The target is a bacterial DUF6017 domain-containing protein.

Target sequence: MDATDAYREIIKENISYDVLRQRCDPERLDEIMGIMLDTVCSRKKEIRIAGEDMPAEAVKSRLLKLDDSHIEYVLECLDKNTTDVRNIRSYILTALYQAPTTISSYYSALVNHDMYGSGPPGR

Starting minibinder sequence: MSLFEKMLEELLELIKSKSPKKKELIIEIYNDFFQFMAEVDGEDPISDEEKQKRFDKVLEKIRKKLKKS

In silico complex, binder last:
């Protein structure tokens, strides 16, 4: 098993790919998988994110920590917005890289909703 | 800290301060940010000053959306 095959299996397990494939657009899911795999298998010392060269190990580490919730969140972002095909790789990679940071505000909004189980503002 | 990280912190602070109630609005705001970042990646290198100038315009757009919510 070469390194690419090993990373593919790791990513599939981390994001529960087989489960996601049953309930998400498989073409978009496979596009995300391809971008993740290309990135974590990159031999470059730096990977460009948002016009900046980031240490490759930091980017790879972040992508390898993503789970099914992060992927569903990114898929929802894509579904809610149309992107230029020429920029789709950069969009997806940026969304994936930022998912651990941005998803917490997303779930915090769910918990802090007004009357459907949220606590009072300003606790 | 990188300019990209500073921009994200600024955005997250704005979201936290406005406490938007609808997750669809939060997704829309993140999509504006992700689109901005993808556009910067797809162009010839631009200065940090130009990146910040463009980001400030994106932030103003986002602030208007947050006021309407």
């Amino acid at each position: 098993m070469d390194a690419t095959d090993a990373y593919r299996e790791i990513i599939k397990e981390n994001i529960s790919y087989d489960v996601l494939r049953q309930r998400c657009d498989p073409e978009r899911l496979d596009e995300i998988m391809g971008i993740m795999l290309d990135t974590v298998c990159s031999r470059k010392k730096e990977i460009r994110i948002a016009g900046e060269d980031m240490p490759a190990e930091a980017v790879k580490s972040r992508l390898l920590k993503l789970d099914d919730s992060h992927i569903e969140y990114v898929l929802e972002c894509l579904d809610k917005n149309t992107t230029d095909v020429r920029n789709i790789r950069s969009y997806i990679l940026t969304a994936l890289y930022q998912a651990p940071t941005t998803i917490s505000s997303y779930y915090s909004a769910l918990v802090n909703h007004d009357m459907y189980g949220s606590g009072p503002p300003g606790r | 800290m990188s300019l990209f990280e500073k921009m994200l912190e600024e955005l997250l602070e704005l979201i936290k301060s406005k406490s938007p109630k609808k997750k669809e609005l939060i997704i829309e705001i993140y999509n504006d940010f992700f689109q901005f970042m993808a556009e910067v990646d797809g162009e010839d290198p631009i200065s940090d000053e130009e990146k910040q100038k463009r980001f400030d315009k994106v932030l103003e757009k986002i602030r208007k959306k947050l006021k309407k919510s």

All structures and binding effects described here are predicted by computer, and none has been measured in a lab.

## Round 1: F34I

What happens when F34I puts a smaller, branched side chain in the binder's second helix?

Result: The edit is predicted to be tolerated, with no clear gain, so the starting design remains the baseline. Isoleucine keeps the target's Y91 and A95 and trades Q98 and T102 for T94, while the binder's F4 and L8 lose some packing. An aromatic ring seems optional here.

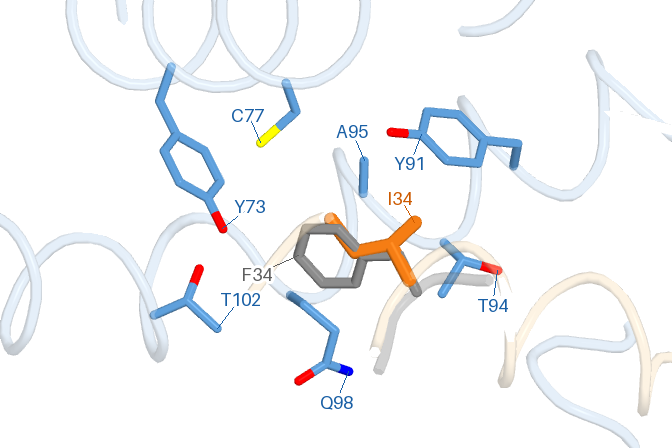
F34I near target Y91, T94, A95 and Q98, with the old side chain gray, the new one orange and target residues blue. The close-ups each come from a single predicted structure, whose polar contacts are dashed; the discussion ignores those that don't recur across predictions.

## Round 2: Y30L

How does leucine compare with tyrosine one turn earlier, in Y30L?

Result: It comes out ahead in the prediction and becomes the baseline. Leucine still rests against the target's Y73 and T102, giving up hydrogen bonds to S105 and the T102 backbone. Elsewhere, binder K23 gains a salt bridge to target E76. Nonpolar fit probably matters more at position 30 than the hydroxyl does.

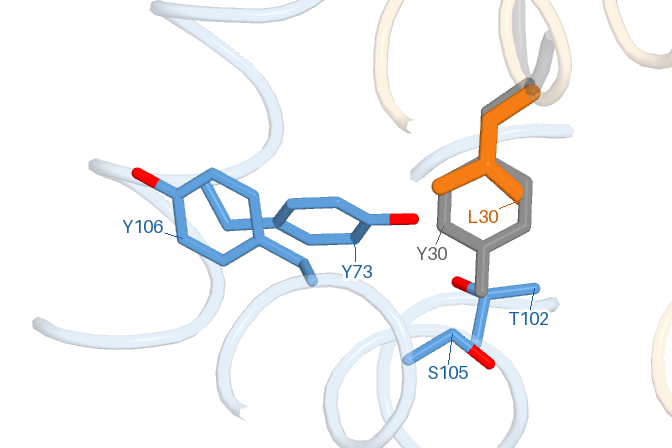
Y30L beside target Y73, T102 and S105.

## Round 3: I26S+G42L

What does I26S+G42L do at opposite ends of the second helix?

Result: The modelled interface deteriorates, and the pair is dropped. Binder I26 had leaned on target S105 and A109, while G42 only grazed target N87. Neither replacement can be placed reliably, so lost hydrophobic packing at position 26 is only a possible cause.

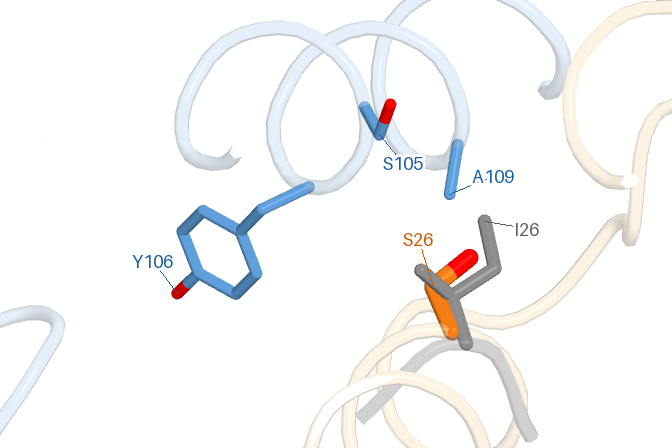
I26S with target S105, Y106 and A109.

## Round 4: Q35N

Does it matter if Q35N shortens an amide side chain on the second helix?

Result: The edit is predicted to be advantageous and is kept. Glutamine hydrogen-bonded to the backbone of target D84. Asparagine instead bonds to N81 and T83 and nestles against T83, suggesting that the shorter reach suits this polar target loop.

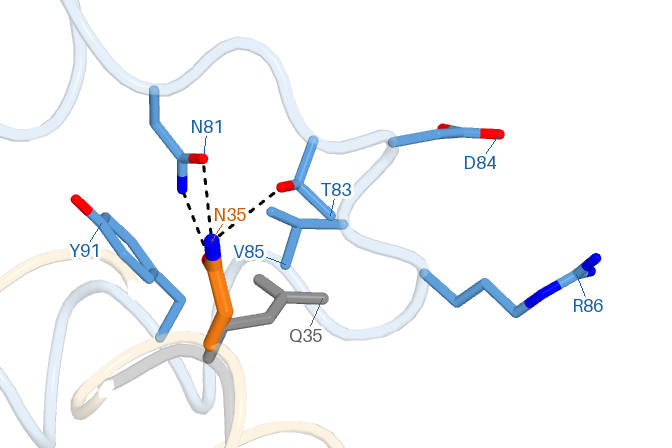
Q35N near target N81, T83 and D84.

## Round 5: D41L

What if D41L makes an acidic position late in the second helix hydrophobic?

Result: This design falls behind in the prediction, so aspartate stays. D41 made a salt bridge with target R48 and hydrogen bonds to S90 and the G51 backbone. Leucine manages only packing against A50 and a backbone-to-backbone bond with G51. The site appears to prefer a polar partner.

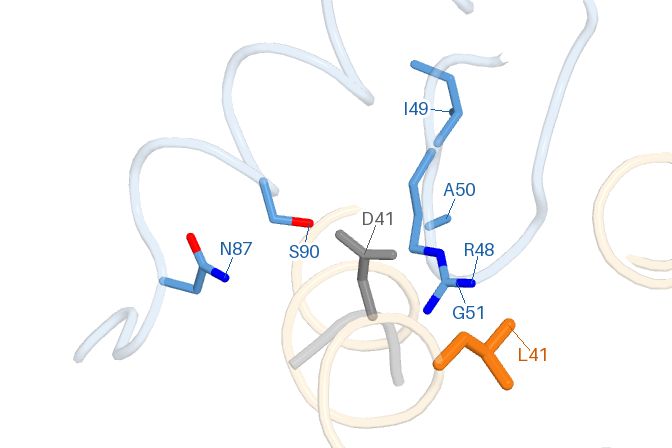
D41L among target R48, A50, G51 and S90.

## Round 6: S2A+K23P+D41E+G42D

How does S2A+K23P+D41E+G42D fare, changing the N-terminus and both ends of the second helix?

Result: The modelled interface improves, and all four edits enter the baseline. Binder A2 trades a hydrogen bond to target E52 for packing against M54. P23, at the helix start where proline fits easily, loses the salt bridge to target E76 but adds A109 and H113 to its contacts with Y106 and L110.

Binder E41 stays against target R48, A50 and S90 and bonded to G51, though without the salt bridge or the S90 hydrogen bond. D42 settles onto target N87. No single edit can be given the credit.

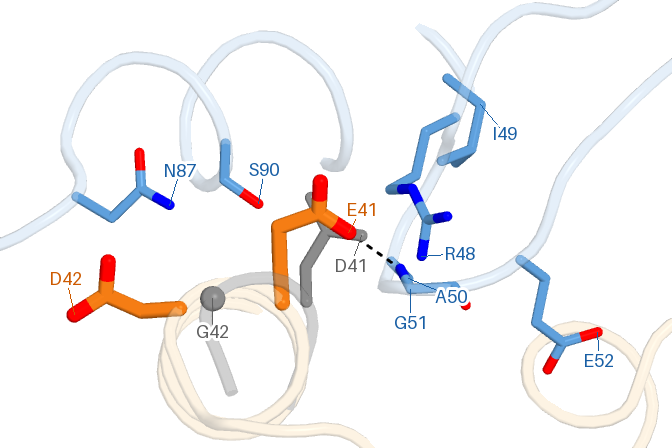
D41E+G42D with target R48, A50, G51, N87 and S90.

## Round 7: I46L

Does I46L, in the loop after the second helix, make a difference?

Result: The prediction is about level, and the baseline stands. Neither side chain makes lasting contact with the target, which probably explains the indifference.

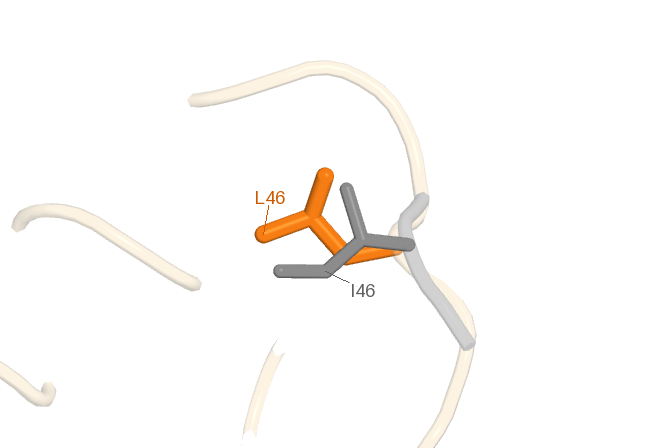
I46L, with no target residue close enough to draw.

## Round 8: I15S+N31S

What comes of placing serine in the first and second helices with I15S+N31S?

Result: The pair is predicted to be severely damaging and is discarded. S15 loses isoleucine's faint contact with target S105. S31 keeps asparagine's hydrogen bonds to target Y91 and the C77 backbone, and even adds one to N81, so the local contacts don't explain the drop. Farther away, binder L3 and F4 lose backbone hydrogen bonds to target E52, hinting that the first helix shifts.

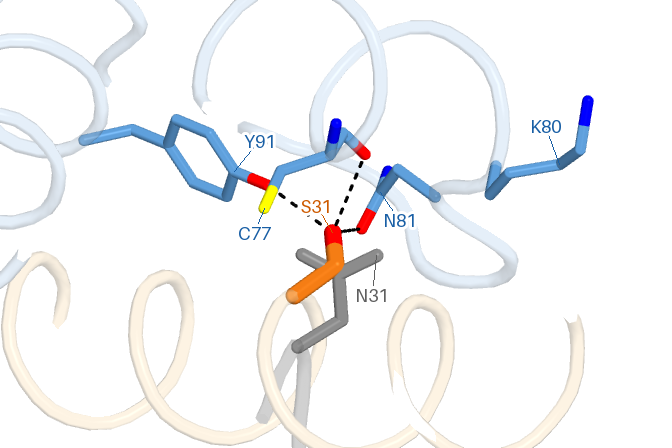
N31S beside target C77, N81 and Y91.

## Round 9: I27D

How does the second helix respond to a negative charge from I27D?

Result: The design comes out far behind in the prediction, and isoleucine is retained. I27 lies among the target's Y73, E76, C77, K80 and Y106, whereas aspartate's placement is uncertain. Burying a charge between aromatic rings and beside the acidic E76 is likely to be costly.

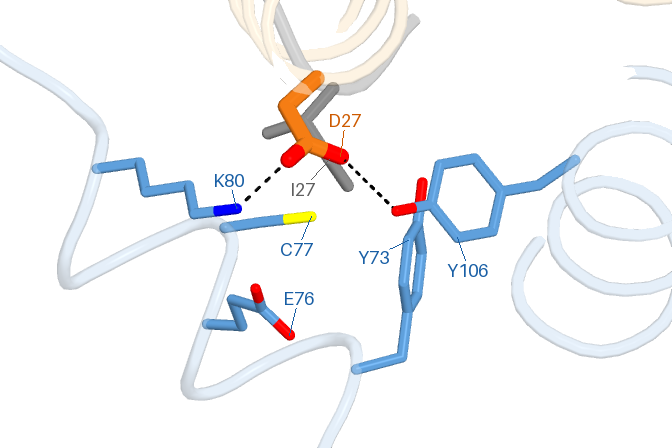
I27D among target Y73, E76, C77, K80 and Y106.

## Round 10: I15L

What about I15L, which reshapes a hydrophobic side chain in the first helix?

Result: The modelled interface holds steady, and the edit is not adopted. Both residues merely brush target S105. Unlike the serine in round 8, leucine may preserve the binder's own packing, although that round also changed position 31.

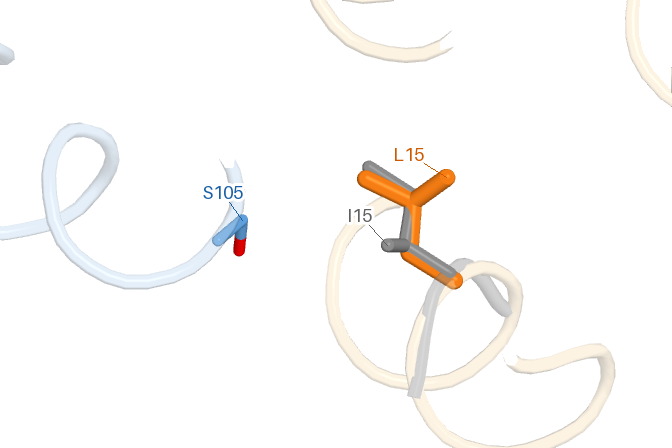
I15L next to target S105.

## Round 11: N35D+K51R

Where does N35D+K51R, in the second and third helices, leave the design?

Result: It lands behind the baseline in the prediction and is set aside. D35 still hydrogen-bonds to target N81 and T83 but no longer packs against T83. R51 turns a glancing contact with target E52 into a salt bridge. Either edit could be responsible, and a new salt bridge evidently guarantees nothing.

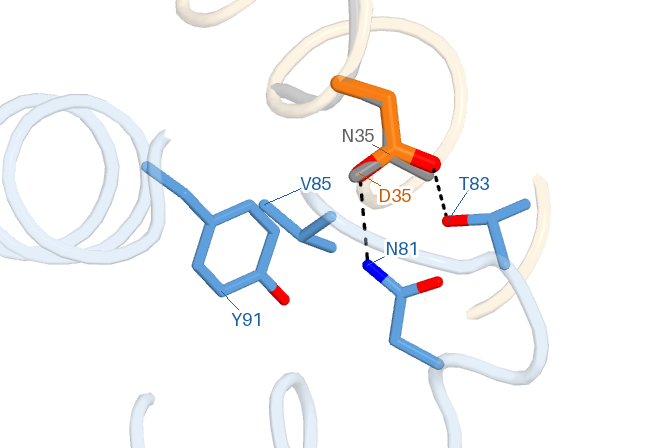
N35D near target N81 and T83.

## Round 12: L12S

What is the effect of a small polar residue in the first helix, through L12S?

Result: The edit is predicted to be damaging, so leucine stays. L12 sat against target T101, while serine finds no steady partner. Target R48 also exchanges packing with binder E41 for a salt bridge with D44. The loss of hydrophobic bulk is the simplest explanation.

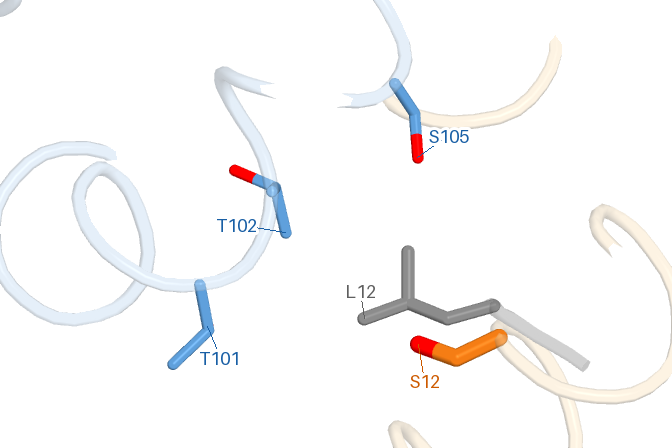
L12S with target T101, T102 and S105.

## Round 13: A2R+L8N+K21M+E24H

What happens with A2R+L8N+K21M+E24H, spread from the N-terminus to the early second helix?

Result: The modelled interface deteriorates, and none of these edits is kept. R2 retains target M54 and adds a hydrogen bond to the D53 backbone. N8 hydrogen-bonds to target Q98 and T101 but gives up leucine's packing against T101 and T102. M21 remains marginal, and H24, like E24, has no stable contact.

Binder P23 and I27 also lose some packing. Trading nonpolar contact for hydrogen bonds at position 8 may hurt, but that change isn't isolated.

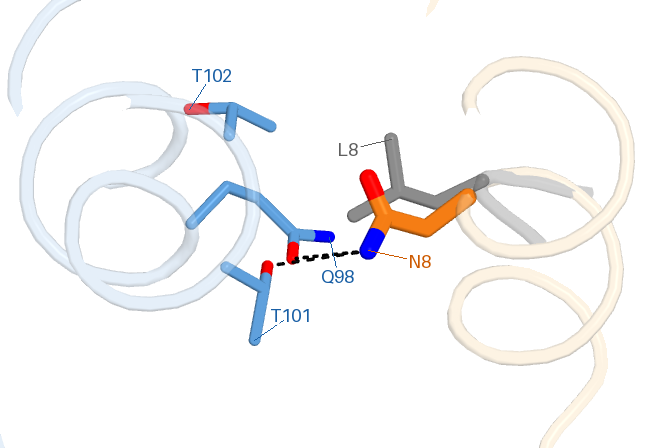
L8N beside target Q98, T101 and T102.

## Round 14: N31L+V40A

How does N31L+V40A play out in the second helix?

Result: The pair trails far behind in the prediction and is dropped. Binder N31 had hydrogen-bonded to target Y91 and the C77 backbone, while V40 only skimmed target A50. Neither new residue has a dependable modelled position. Leucine's side chain cannot make those bonds, which makes N31L the likelier cause.

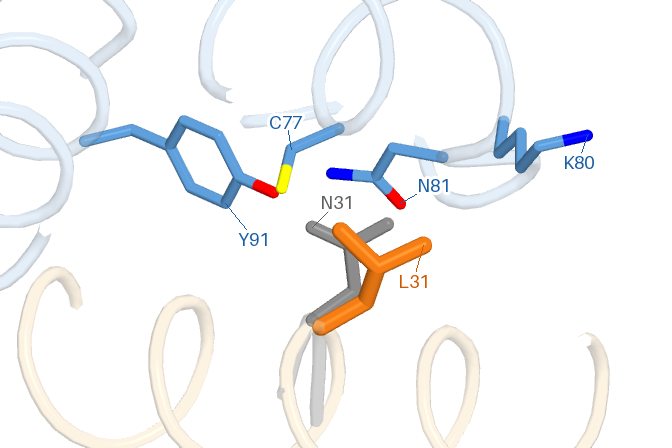
N31L near target C77, N81 and Y91.

## Round 15: K18Y+I26V

What does K18Y+I26V bring, with a ring late in the first helix and a smaller side chain in the second?

Result: The combination is predicted to be advantageous and becomes the baseline. The edited sites offer little explanation: Y18, like lysine, has no steady target contact, and V26 keeps target S105, Y106 and A109. The benefit may be indirect, since binder P20 gains a backbone hydrogen bond to target N112, K21 packs against N112, and E41 forms a salt bridge with target R48.

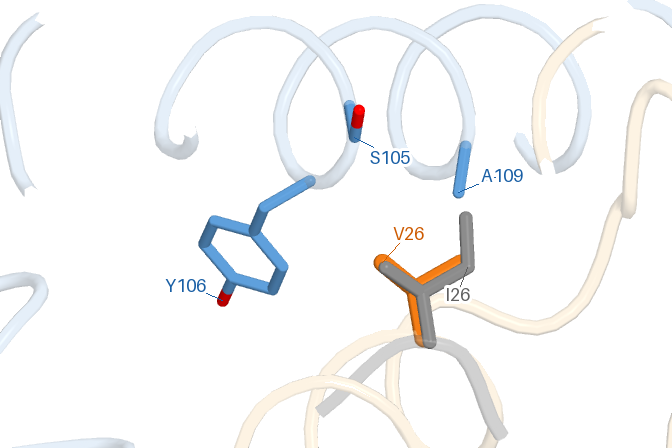
I26V with target S105, Y106 and A109.

## Round 16: F33Y

Does adding a hydroxyl midway along the second helix, with F33Y, change anything?

Result: The modelled interface improves, and the edit is carried forward. Phenylalanine scarcely reached target Q98, whereas tyrosine packs against it and forms a hydrogen bond, the likely source of the gain. Nearby, binder F34 leaves Q98 and takes over contact with target T94 from binder M37.

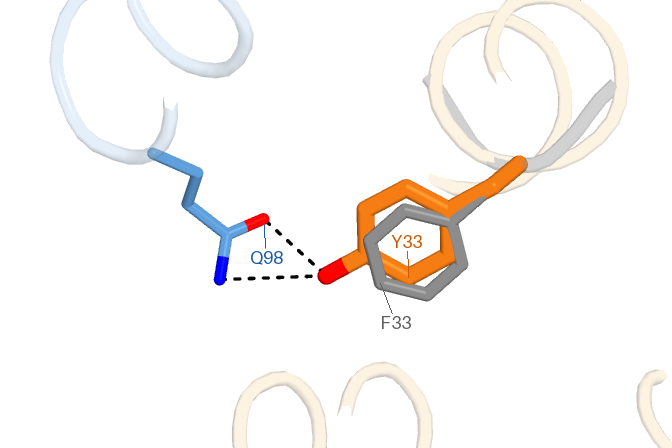
F33Y next to target Q98.

## Round 17: L12M+K21M+A38L+D42L

What follows from L12M+K21M+A38L+D42L, across the first two helices and their connecting loop?

Result: The set is predicted to be strongly damaging, and the baseline stands. M12 picks up target T102, but M21 loses lysine's packing against target N112 and Y116. L38 keeps target S90 and loses Y91, while L42 stays on target N87. Binder V26, N31 and F34 each shed some packing, although F34 gains target C77. Crowding at position 38 is plausible, but the edits cannot be separated.

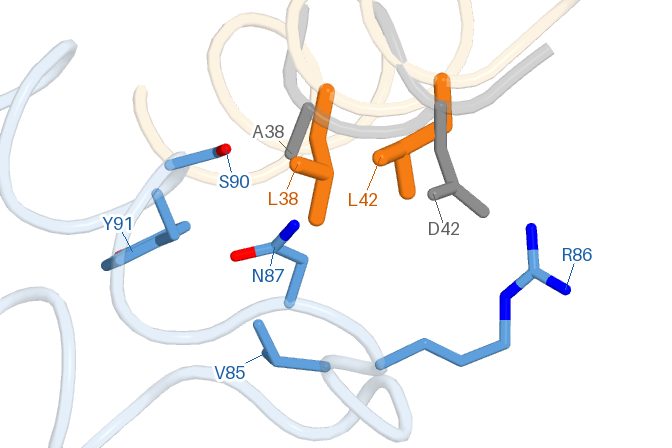
A38L+D42L near target N87, S90 and Y91.

## The final design

The best design comes from round 16 and finishes far ahead of the start in the prediction, with a confidently modelled interface. It carries S2A+K18Y+K23P+I26V+Y30L+F33Y+Q35N+D41E+G42D.

Final sequence: MALFEKMLEELLELIKSYSPKKPELVIEILNDYFNFMAEVEDEDPISDEEKQKRFDKVLEKIRKKLKKS

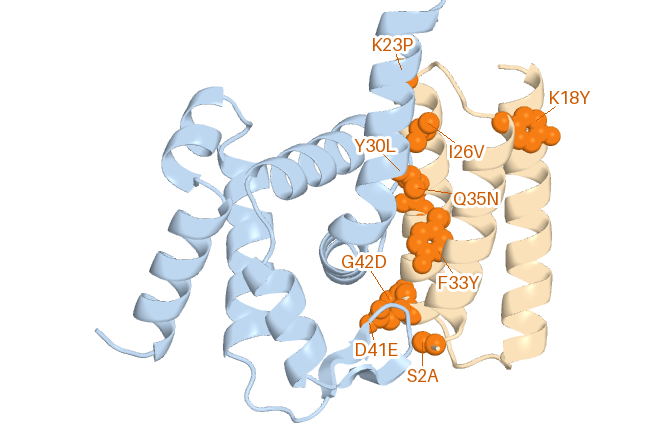
The final complex, with the target pale blue, the binder pale orange and side chains that differ from the start as orange spheres.

## What this target wants

The predictions favor a hydrophobic stripe along the binder's second helix. I27 sits among target Y73, C77 and Y106, L30 meets Y73 and T102, and F34 covers Y91, T94 and A95, where isoleucine also serves. Binder P23 and V26 extend the stripe toward target A109. From the first helix, F4 fills the patch around target I49, M54 and Y97, and L8 lies across Q98, T101 and T102.

They also favor well-placed polar groups: Y33 for target Q98, N35 for target N81 and T83, and probably N31 for target C77 and Y91. Position 41 appears to suit an acid facing target R48. The clearest predicted gains are Y30L, Q35N and F33Y, because each was made alone.

The predictions argue against aspartate at binder position 27, serine at 12 and leucine at 41. Replacing N31 or K21, making positions 8, 15 or 26 polar, and putting leucine at 38 or 42 also look risky, though that evidence comes only from combined edits.